# Reading a minibinder's interface with Ribonuclease VapC

A tryptophan in a loop, next to a cysteine, is the landmark of this site on Ribonuclease VapC. Our binder is an 88-residue miniprotein that meets this loop and the helices nearby. Every structure and binding change below comes from a model's prediction for each variant, not from measurement.

Target sequence: MTVNLPDVNVLIALSWCNHIHHTRARRWFADHKNESFATCPITESGFVRLSMNPNVVGEAVTFENALSALKIYMGLPNHRFWPADGDYISVVKDLPVVGYRQTTGAYLLGLAIKNRGRLVTFDRKIEELTHGRKDLKQHIFLIGAEQV

Starting binder: MNLELLKALVRFLKSEGKKLEEAKKAFLEAAKKSGNESLFDFLEKNKIYGSDLTKQGIIQKAYLLMFFRVGDDSITYEEVEKIVDEIQ

Here is the predicted structure of the unmutated complex.
Amino acid sequence: MTVNLPDVNVLIALSWCNHIHHTRARRWFADHKNESFATCPITESGFVRLSMNPNVVGEAVTFENALSALKIYMGLPNHRFWPADGDYISVVKDLPVVGYRQTTGAYLLGLAIKNRGRLVTFDRKIEELTHGRKDLKQHIFLIGAEQV
Amino acid sequence: MNLELLKALVRFLKSEGKKLEEAKKAFLEAAKKSGNESLFDFLEKNKIYGSDLTKQGIIQKAYLLMFFRVGDDSITYEEVEKIVDEIQ
């Protein structure tokens, strides 16, 4: 049915069990386990980059070790690959970007729209990109804050 | 539920040098017994094991493989960390 594109921070939180948002990411995945999920070159390379950053994961991680986690995801039956083959200007041209923090999210949202899927993010700034437009909001899933 | 598979997987991921072939054989047997032989084939094909793994890398790989590939919905980070800490 729906194919979900988790952004880099959602993938990191899901993949590194000591991440402060791991429980939120795991719950999102469990609630949507019957849906497919996508990666694209931007989220794949961002995942490898952040996995190798000791300030993010708390230790030095080799390139090969980061790739092995990506290989696990890419080997799952519900994984889809989305090529990022549209140029930046073409993909974002109708999106109402205002702030510099929205620029990568805008491309990922455009990719999700093209693929009739949904960008999954923790970042409210990406949801704010929609400016309340229902045609854009349908392509975003904001993972909510944890409640106790 | 798949505790024996998890233990064998952790022993395999932590193995180095002279112990690797013994741990690999034990993991293959646990994978066969639990209907997860394709996990062994996946790990061999992709070389997801070996001396580069840190403690957090072992926890991550064991967790990802058990939760996502085996589909063991009961596995938690805390259980995996406990097993990694117990196994020498």
């Amino acid at each position: 049915m729906t194919v979900n594109l988790p952004d880099v921070n959602v993938l990191i939180a899901l993949s590194w069990c000591n991440h402060i948002h791991h429980t939120r990411a795991r719950r999102w995945f469990a609630d949507h386990k019957n849906e497919s999920f996508a990666t694209c070159p931007i989220t794949e390379s961002g995942f490898v980059r952040l996995s190798m950053n000791p300030n993010v994961v708390g230790e030095a991680v080799t390139f090969e070790n980061a790739l092995s986690a990506l290989k696990i995801y890419m080997g799952l039956p519900n994984h889809r690959f989305w090529p990022a083959d549209g140029d930046y200007i073409s993909v974002v041209k109708d999106l109402p970007v205002v702030g510099y923090r929205q620029t990568t999210g805008a491309y990922l949202l455009g990719l999700a729209i093209k693929n009739r899927g949904r960008l999954v993010t923790f970042d409210r700034k990406i949801e704010e990109l929609t400016h309340g437009r229902k045609d854009l909001k349908q392509h975003i899933f904001l993972i909510g804050a944890e409640q106790v | 539920m798949n505790l024996e598979l998890l233990k064998a997987l952790v022993r395999f991921l932590k193995s180095e040098g002279k112990k690797l072939e013994e741990a690999k054989k034990a993991f293959l047997e646990a994978a066969k017994k639990s209907g997860n032989e394709s996990l062994f084939d996946f790990l061999e094909k992709n070389k997801i094991y070996g001396s580069d793994l840190t403690k957090q890398g072992i926890i991550q790989k064991a967790y990802l493989l058990m939760f996502f590939r085996v589909g063991d919905d009961s596995i938690t980070y805390e259980e995996v960390e406990k097993i990694v800490d117990e196994i020498q």

Each candidate is made from, and compared with, the best design so far, called the parent sequence. Mutations are always in the binder.

## 1. L53->F

Binder L53 sits in a loop and only grazes target N65. What's the verdict on L53->F?

Neutral: predicted binding is about the same, and the parent sequence stays. The ring rests against N65, but binder K61 and Y63 lose hydrogen bonds, which may offset the closer fit.

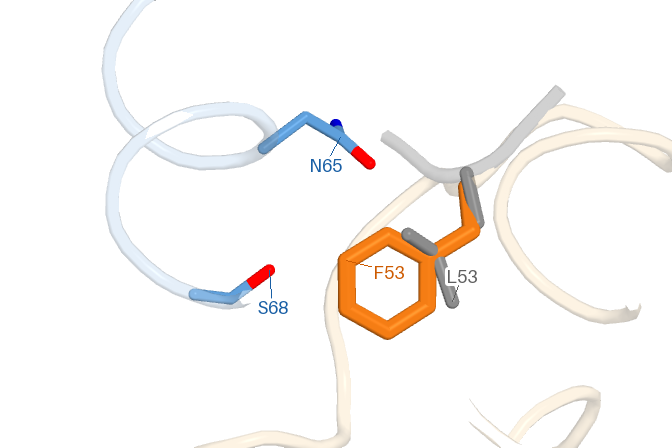
L53->F near target N65 and S68, with the old side chain gray, the new one orange and target residues blue. In every panel, a dashed line is a polar contact in that particular model; the discussion ignores those that don't recur across predictions.

## 2. Y63->I and R69->Q

In binder helix 4, Y63 lies against target C17, H22 and R26, hydrogen-bonding to the last two. Binder R69 bonds to the backbone of target G75 and touches L76. Are Y63->I and R69->Q favourable or unfavourable together?

Unfavourable, the model predicts. I63 keeps only the contact with R26, and Q69 hardly reaches L76. Losing the polar bonds probably hurts, though neither mutation can be singled out.

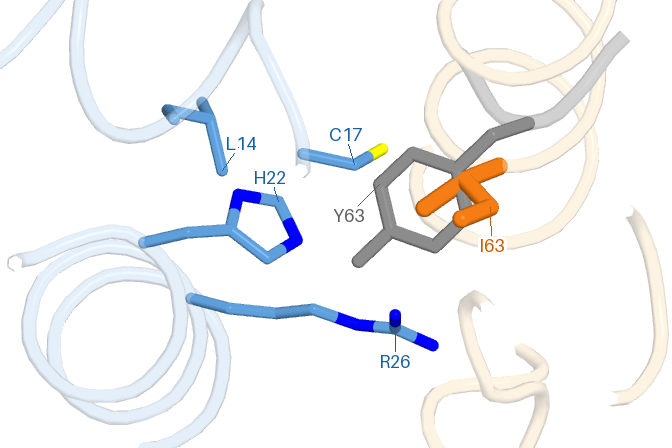
Y63->I beside target L14, C17, H22 and R26.

## 3. L65->W and F68->Y

Also in helix 4, binder L65 touches target I72, while F68 nestles among target L14, F29, Y73 and L76. Do L65->W and F68->Y do anything to binding at all?

Yes, they greatly weaken predicted binding. The model cannot place the binder reliably, so there are no new contacts to interpret. Crowding by the tryptophan is one possibility.

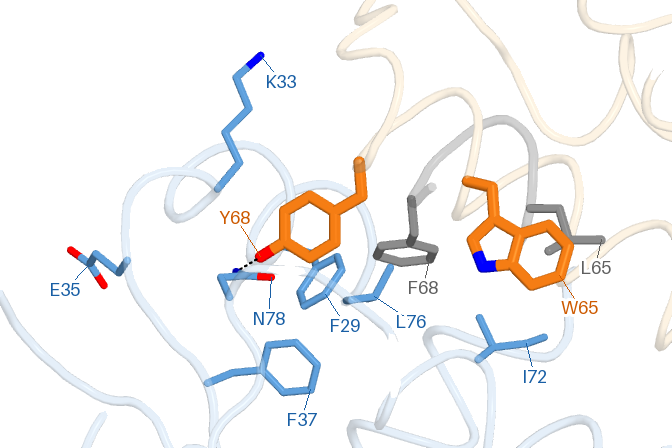
L65->W and F68->Y, with target residues including F29, I72 and L76.

## 4. G57->A

Binder G57, early in helix 4, makes only glancing contact with target E59. Does G57->A reduce the binder's affinity for the target?

No, predicted affinity seems steady, and the parent sequence keeps its glycine. Alanine just brushes target W16 and E59, while binder K61 and Y63 lose some contacts. There appears to be room for a methyl group, but little for it to grip.

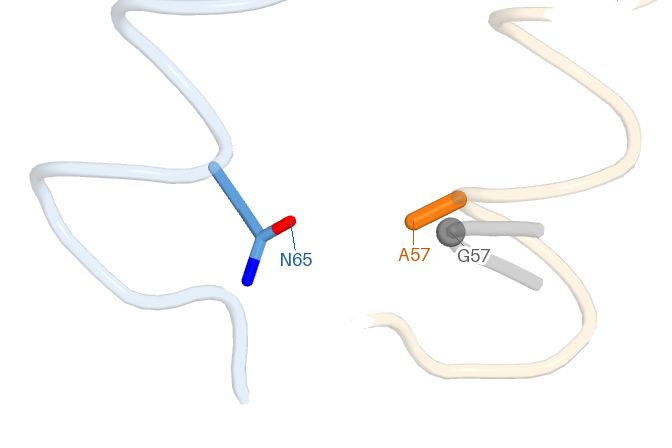
G57->A shown with target N65.

## 5. N46->W

Binder N46, in helix 3, leans on target K71. What's the verdict on N46->W?

Unfavourable, with weaker predicted binding. Tryptophan still meets K71 but finds no new partner, and binder T54 and K61 loosen their hold on target E59 and N65. A bulky ring may be a poor neighbour for this charged spot.

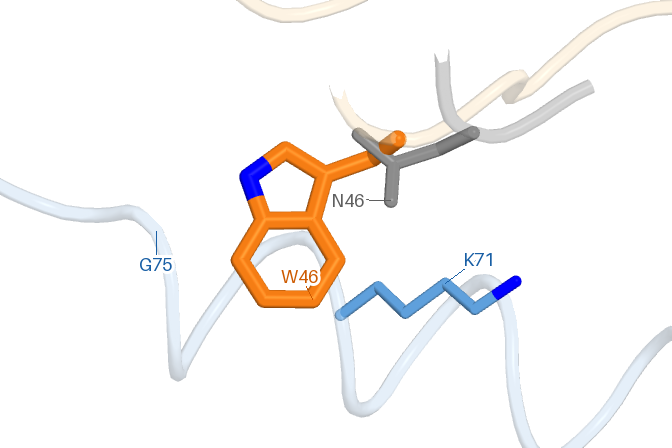
N46->W beside target K71 and G75.

## 6. Q56->N and K61->L

In helix 4, binder Q56 touches target E59, while K61 hydrogen-bonds to target N65 and S68 and lies along S68, A69 and I72. Is pairing Q56->N with K61->L favourable or unfavourable?

Neither; it looks neutral in the model and is not kept. N56 adds a hydrogen bond to the E59 backbone, while L61 touches S68 and A69 without the lysine's bonds. Gains and losses may cancel.

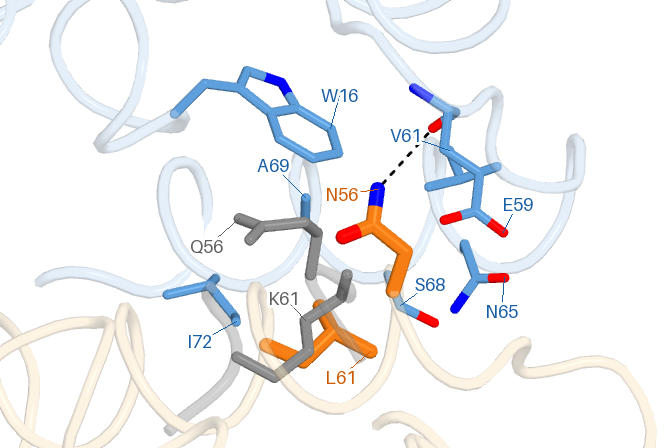
Q56->N and K61->L, with target residues including E59, N65, S68 and A69.

## 7. F42->Y

Binder F42, in helix 3, covers target I72 and G75. Does F42->Y, which adds only a hydroxyl, do anything to binding?

Yes, it weakens predicted binding. Tyrosine keeps those contacts and even bonds to the backbone of target K71 and I72, while binder K61 loses a bond to target N65. The contacts don't readily explain this; perhaps stripping water from the hydroxyl costs more than its bonds repay.

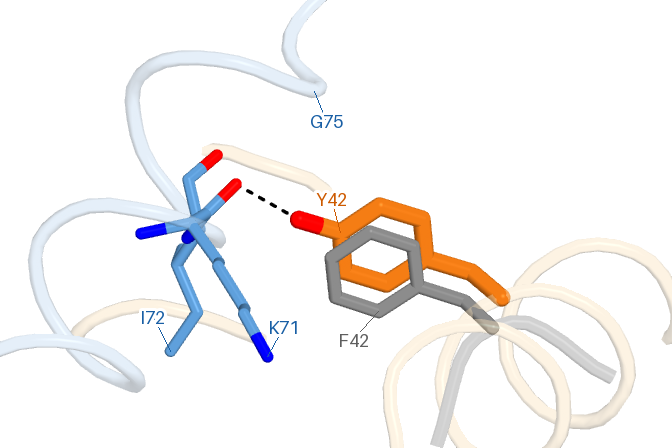
F42->Y against target K71, I72 and G75.

## 8. I48->A and Q56->G

Binder loop residue I48 rests on target S68, and Q56 on target E59. Do I48->A and Q56->G reduce affinity?

Yes, predicted affinity decreases. Both trimmed residues now scarcely reach their partners. Lost packing is a likely cause, and glycine may also loosen helix 4, but the pair doesn't show which mutation matters more.

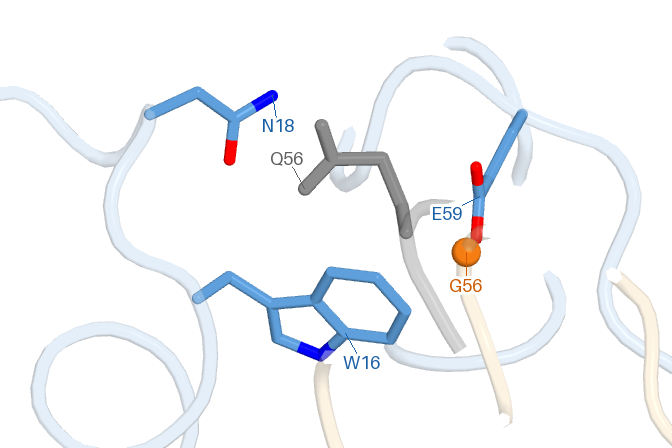
Q56->G near target W16, N18 and E59.

## 9. Q56->E

The parent sequence still sets the neutral amide of Q56 against target E59. What's the verdict on Q56->E?

Unfavourable: binding is expected to weaken. The new glutamate makes little contact with E59. Because its shape is so close to glutamine's, repulsion between negative charges is the natural inference.

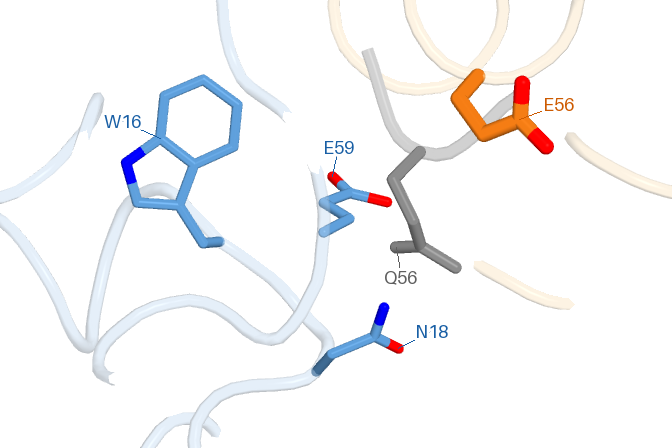
Q56->E near target W16, N18 and E59.

## 10. L53->H

Back in the binder's loop, L53 skims target N65. Is L53->H favourable or unfavourable for binding?

Unfavourable, by prediction. Histidine finds no lasting partner, binder I48 leaves target S68, and binder T54 loses its hydrogen bond to target E59. Since phenylalanine is tolerated here, the loop may sit better with a hydrophobic residue.

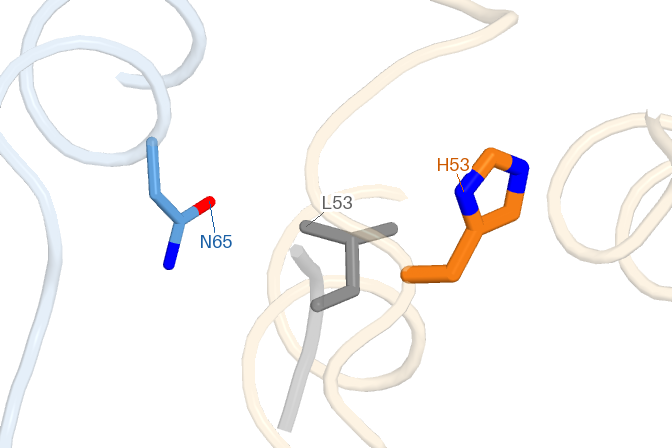
L53->H shown with target N65.

## 11. N46->E and T54->K

Binder N46 touches target K71, and loop residue T54 touches and hydrogen-bonds to target E59. Do N46->E and T54->K change binding at all?

Yes, they strengthen predicted binding, and both enter the parent sequence. E46 lies against K71 and K54 against E59, while binder Q56 gains contact with target N18 and a backbone hydrogen bond to E59. No salt bridge appears at either mutation, but matching opposite charges plausibly helps. Either or both could be responsible.

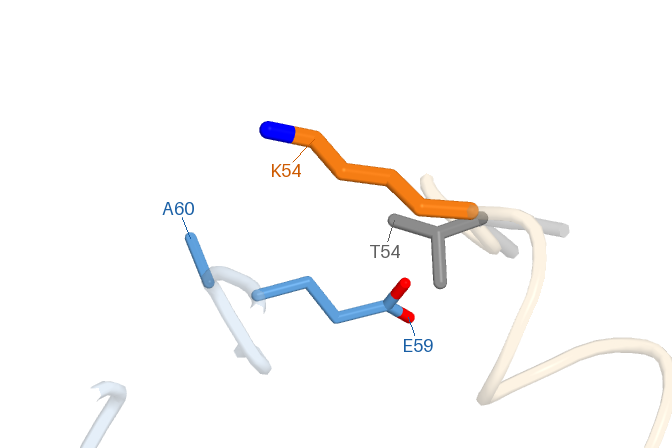
T54->K beside target E59 and A60.

## 12. D52->N

Binder D52, in the same loop, lies at the fringe of target N65. Does D52->N reduce affinity?

No, computed affinity holds steady, and D52 stays. Asparagine touches N65 just as lightly, suggesting that this charge matters little to the interface.

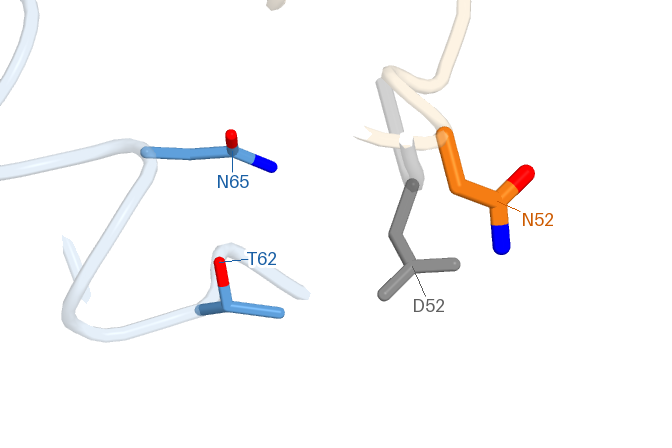
D52->N near target T62 and N65.

## 13. E46->W and Y63->V

Binder E46 meets target K71, while Y63 lies on target C17, H22 and R26 and hydrogen-bonds to R26. What's the verdict on E46->W with Y63->V?

Strongly unfavourable, with far weaker predicted binding. W46 still touches K71, but V63 retains only a faint contact with R26, and binder D73 loses its backbone bond to that arginine. Removing both a well-placed charge and a broad ring probably compounds the damage, in line with candidates 2 and 5.

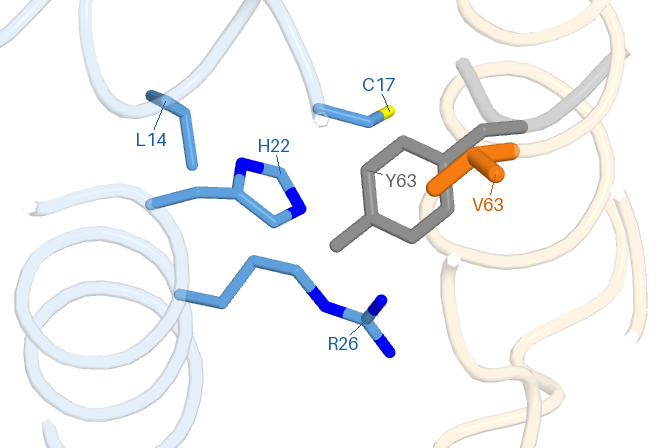
Y63->V beside target L14, C17, H22 and R26.

## 14. F67->Y and F68->Y

In helix 4, binder F67 contacts target R26 and F29, and F68 sits among target L14, F29, Y73 and L76. Are F67->Y and F68->Y favourable or unfavourable together?

Neither; the prediction is neutral, so the parent sequence stands. The binder shifts, however. Y67 moves to target K33, and Y68 bonds to the backbone of target F29 and A30 while leaving L14 and Y73. One arrangement seems to be traded for a comparable one.

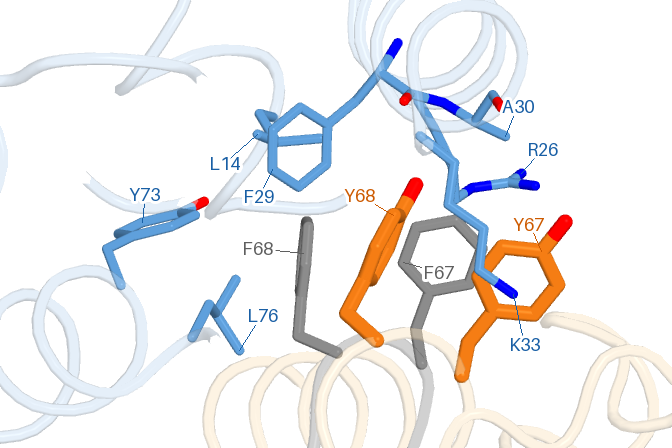
F67->Y and F68->Y, with target residues including R26, F29, A30 and K33.

## 15. L64->M

Binder L64, midway along helix 4, touches target A69 and I72. Does L64->M do anything to binding?

Yes, it strengthens modelled binding and joins the parent sequence. Methionine keeps those contacts and also reaches target S15 and Y73. Its longer, unbranched side chain probably fills this largely hydrophobic space better. As the only mutation in this candidate, it can take the credit.

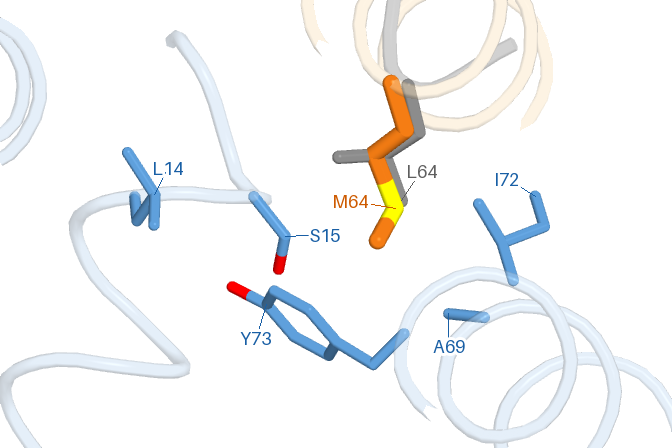
L64->M among target L14, S15, A69, I72 and Y73.

## 16. L53->F and F68->Y

Binder L53 now rests against target N65, and F68 still sits among target L14, F29, Y73 and L76. Do L53->F and F68->Y reduce affinity?

No, predicted affinity increases, and both are carried forward. F53 stays on N65. Y68 gives up Y73, keeps its other neighbours and hydrogen-bonds to the backbone of L14, which may pay for burying its hydroxyl. Both mutations appear earlier without a gain, so the benefit may depend on their pairing or on the changed parent sequence, including nearby M64.

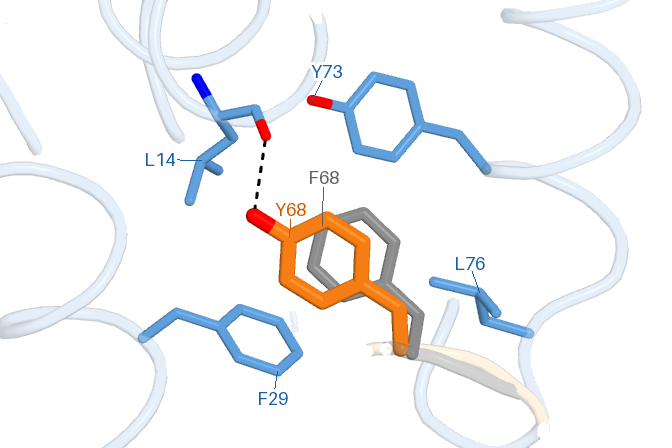
F68->Y among target L14, F29, Y73 and L76.

## 17. K61->S and Y63->W

Binder K61 bonds to the backbone of target N65 and lies along S68, A69 and I72. Binder Y63 touches target C17 and H22 and bonds to R26. What's the verdict on K61->S with Y63->W?

Unfavourable, with much weaker predicted binding. Serine hardly reaches the lysine's packing partners, and tryptophan keeps C17 and H22 but loses the bond to R26. Either loss may contribute, and neither mutation is kept.

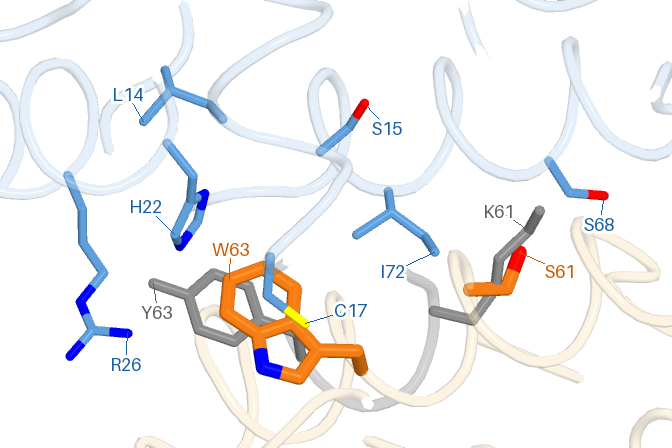
K61->S and Y63->W, with target residues including C17, H22, R26, S68 and I72.

## What this target wants from a binder

Candidate 16 is the best design overall, carrying N46->E, L53->F, T54->K, L64->M and F68->Y. Its predicted binding is far better than the starting binder's, and its interface is modelled with confidence.

Final binder: MNLELLKALVRFLKSEGKKLEEAKKAFLEAAKKSGNESLFDFLEKEKIYGSDFKKQGIIQKAYMLMFYRVGDDSITYEEVEKIVDEIQ

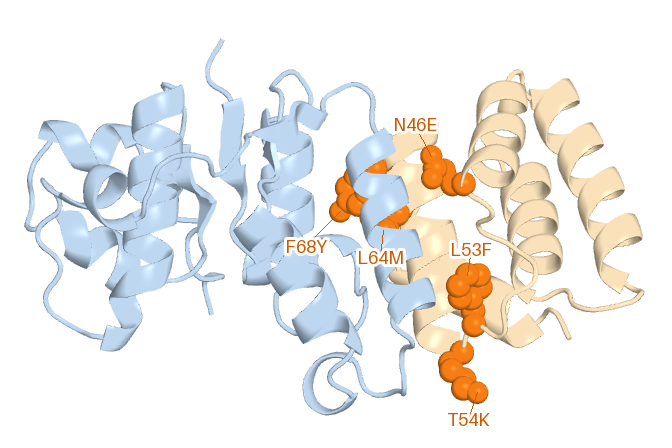
The final complex, with the target pale blue, the binder pale orange and side chains that differ from the start as orange spheres.

The predictions favour an interface carried by binder helix 4. Position 64 suits a flexible hydrophobic side chain, with methionine reaching target S15, A69, I72 and Y73. Aromatic rings at binder 67 and 68 cover target F29, and in the final setting Y68 finds a backbone partner at target L14. Binder 63 does best as tyrosine, spanning target C17, H22 and R26, although each replacement is tested alongside another mutation. Binder 61 seems to need enough length to reach target S68 and A69, as lysine and leucine do.

Around that core, the predictions favour complementary charges, with binder E46 by target K71 and binder K54 by target E59. They also favour phenylalanine at binder 42, hydrophobic residues at 48 and 53, and a neutral amide at 56.

They argue against an acid at binder 56, tryptophan at 46, histidine at 53 and tyrosine at 42, despite that tyrosine's extra hydrogen bonds. On the less direct evidence of paired mutations, they also discourage tryptophan at 65 and cutting positions 48, 56, 61 or 63 back to residues too small to reach their partners.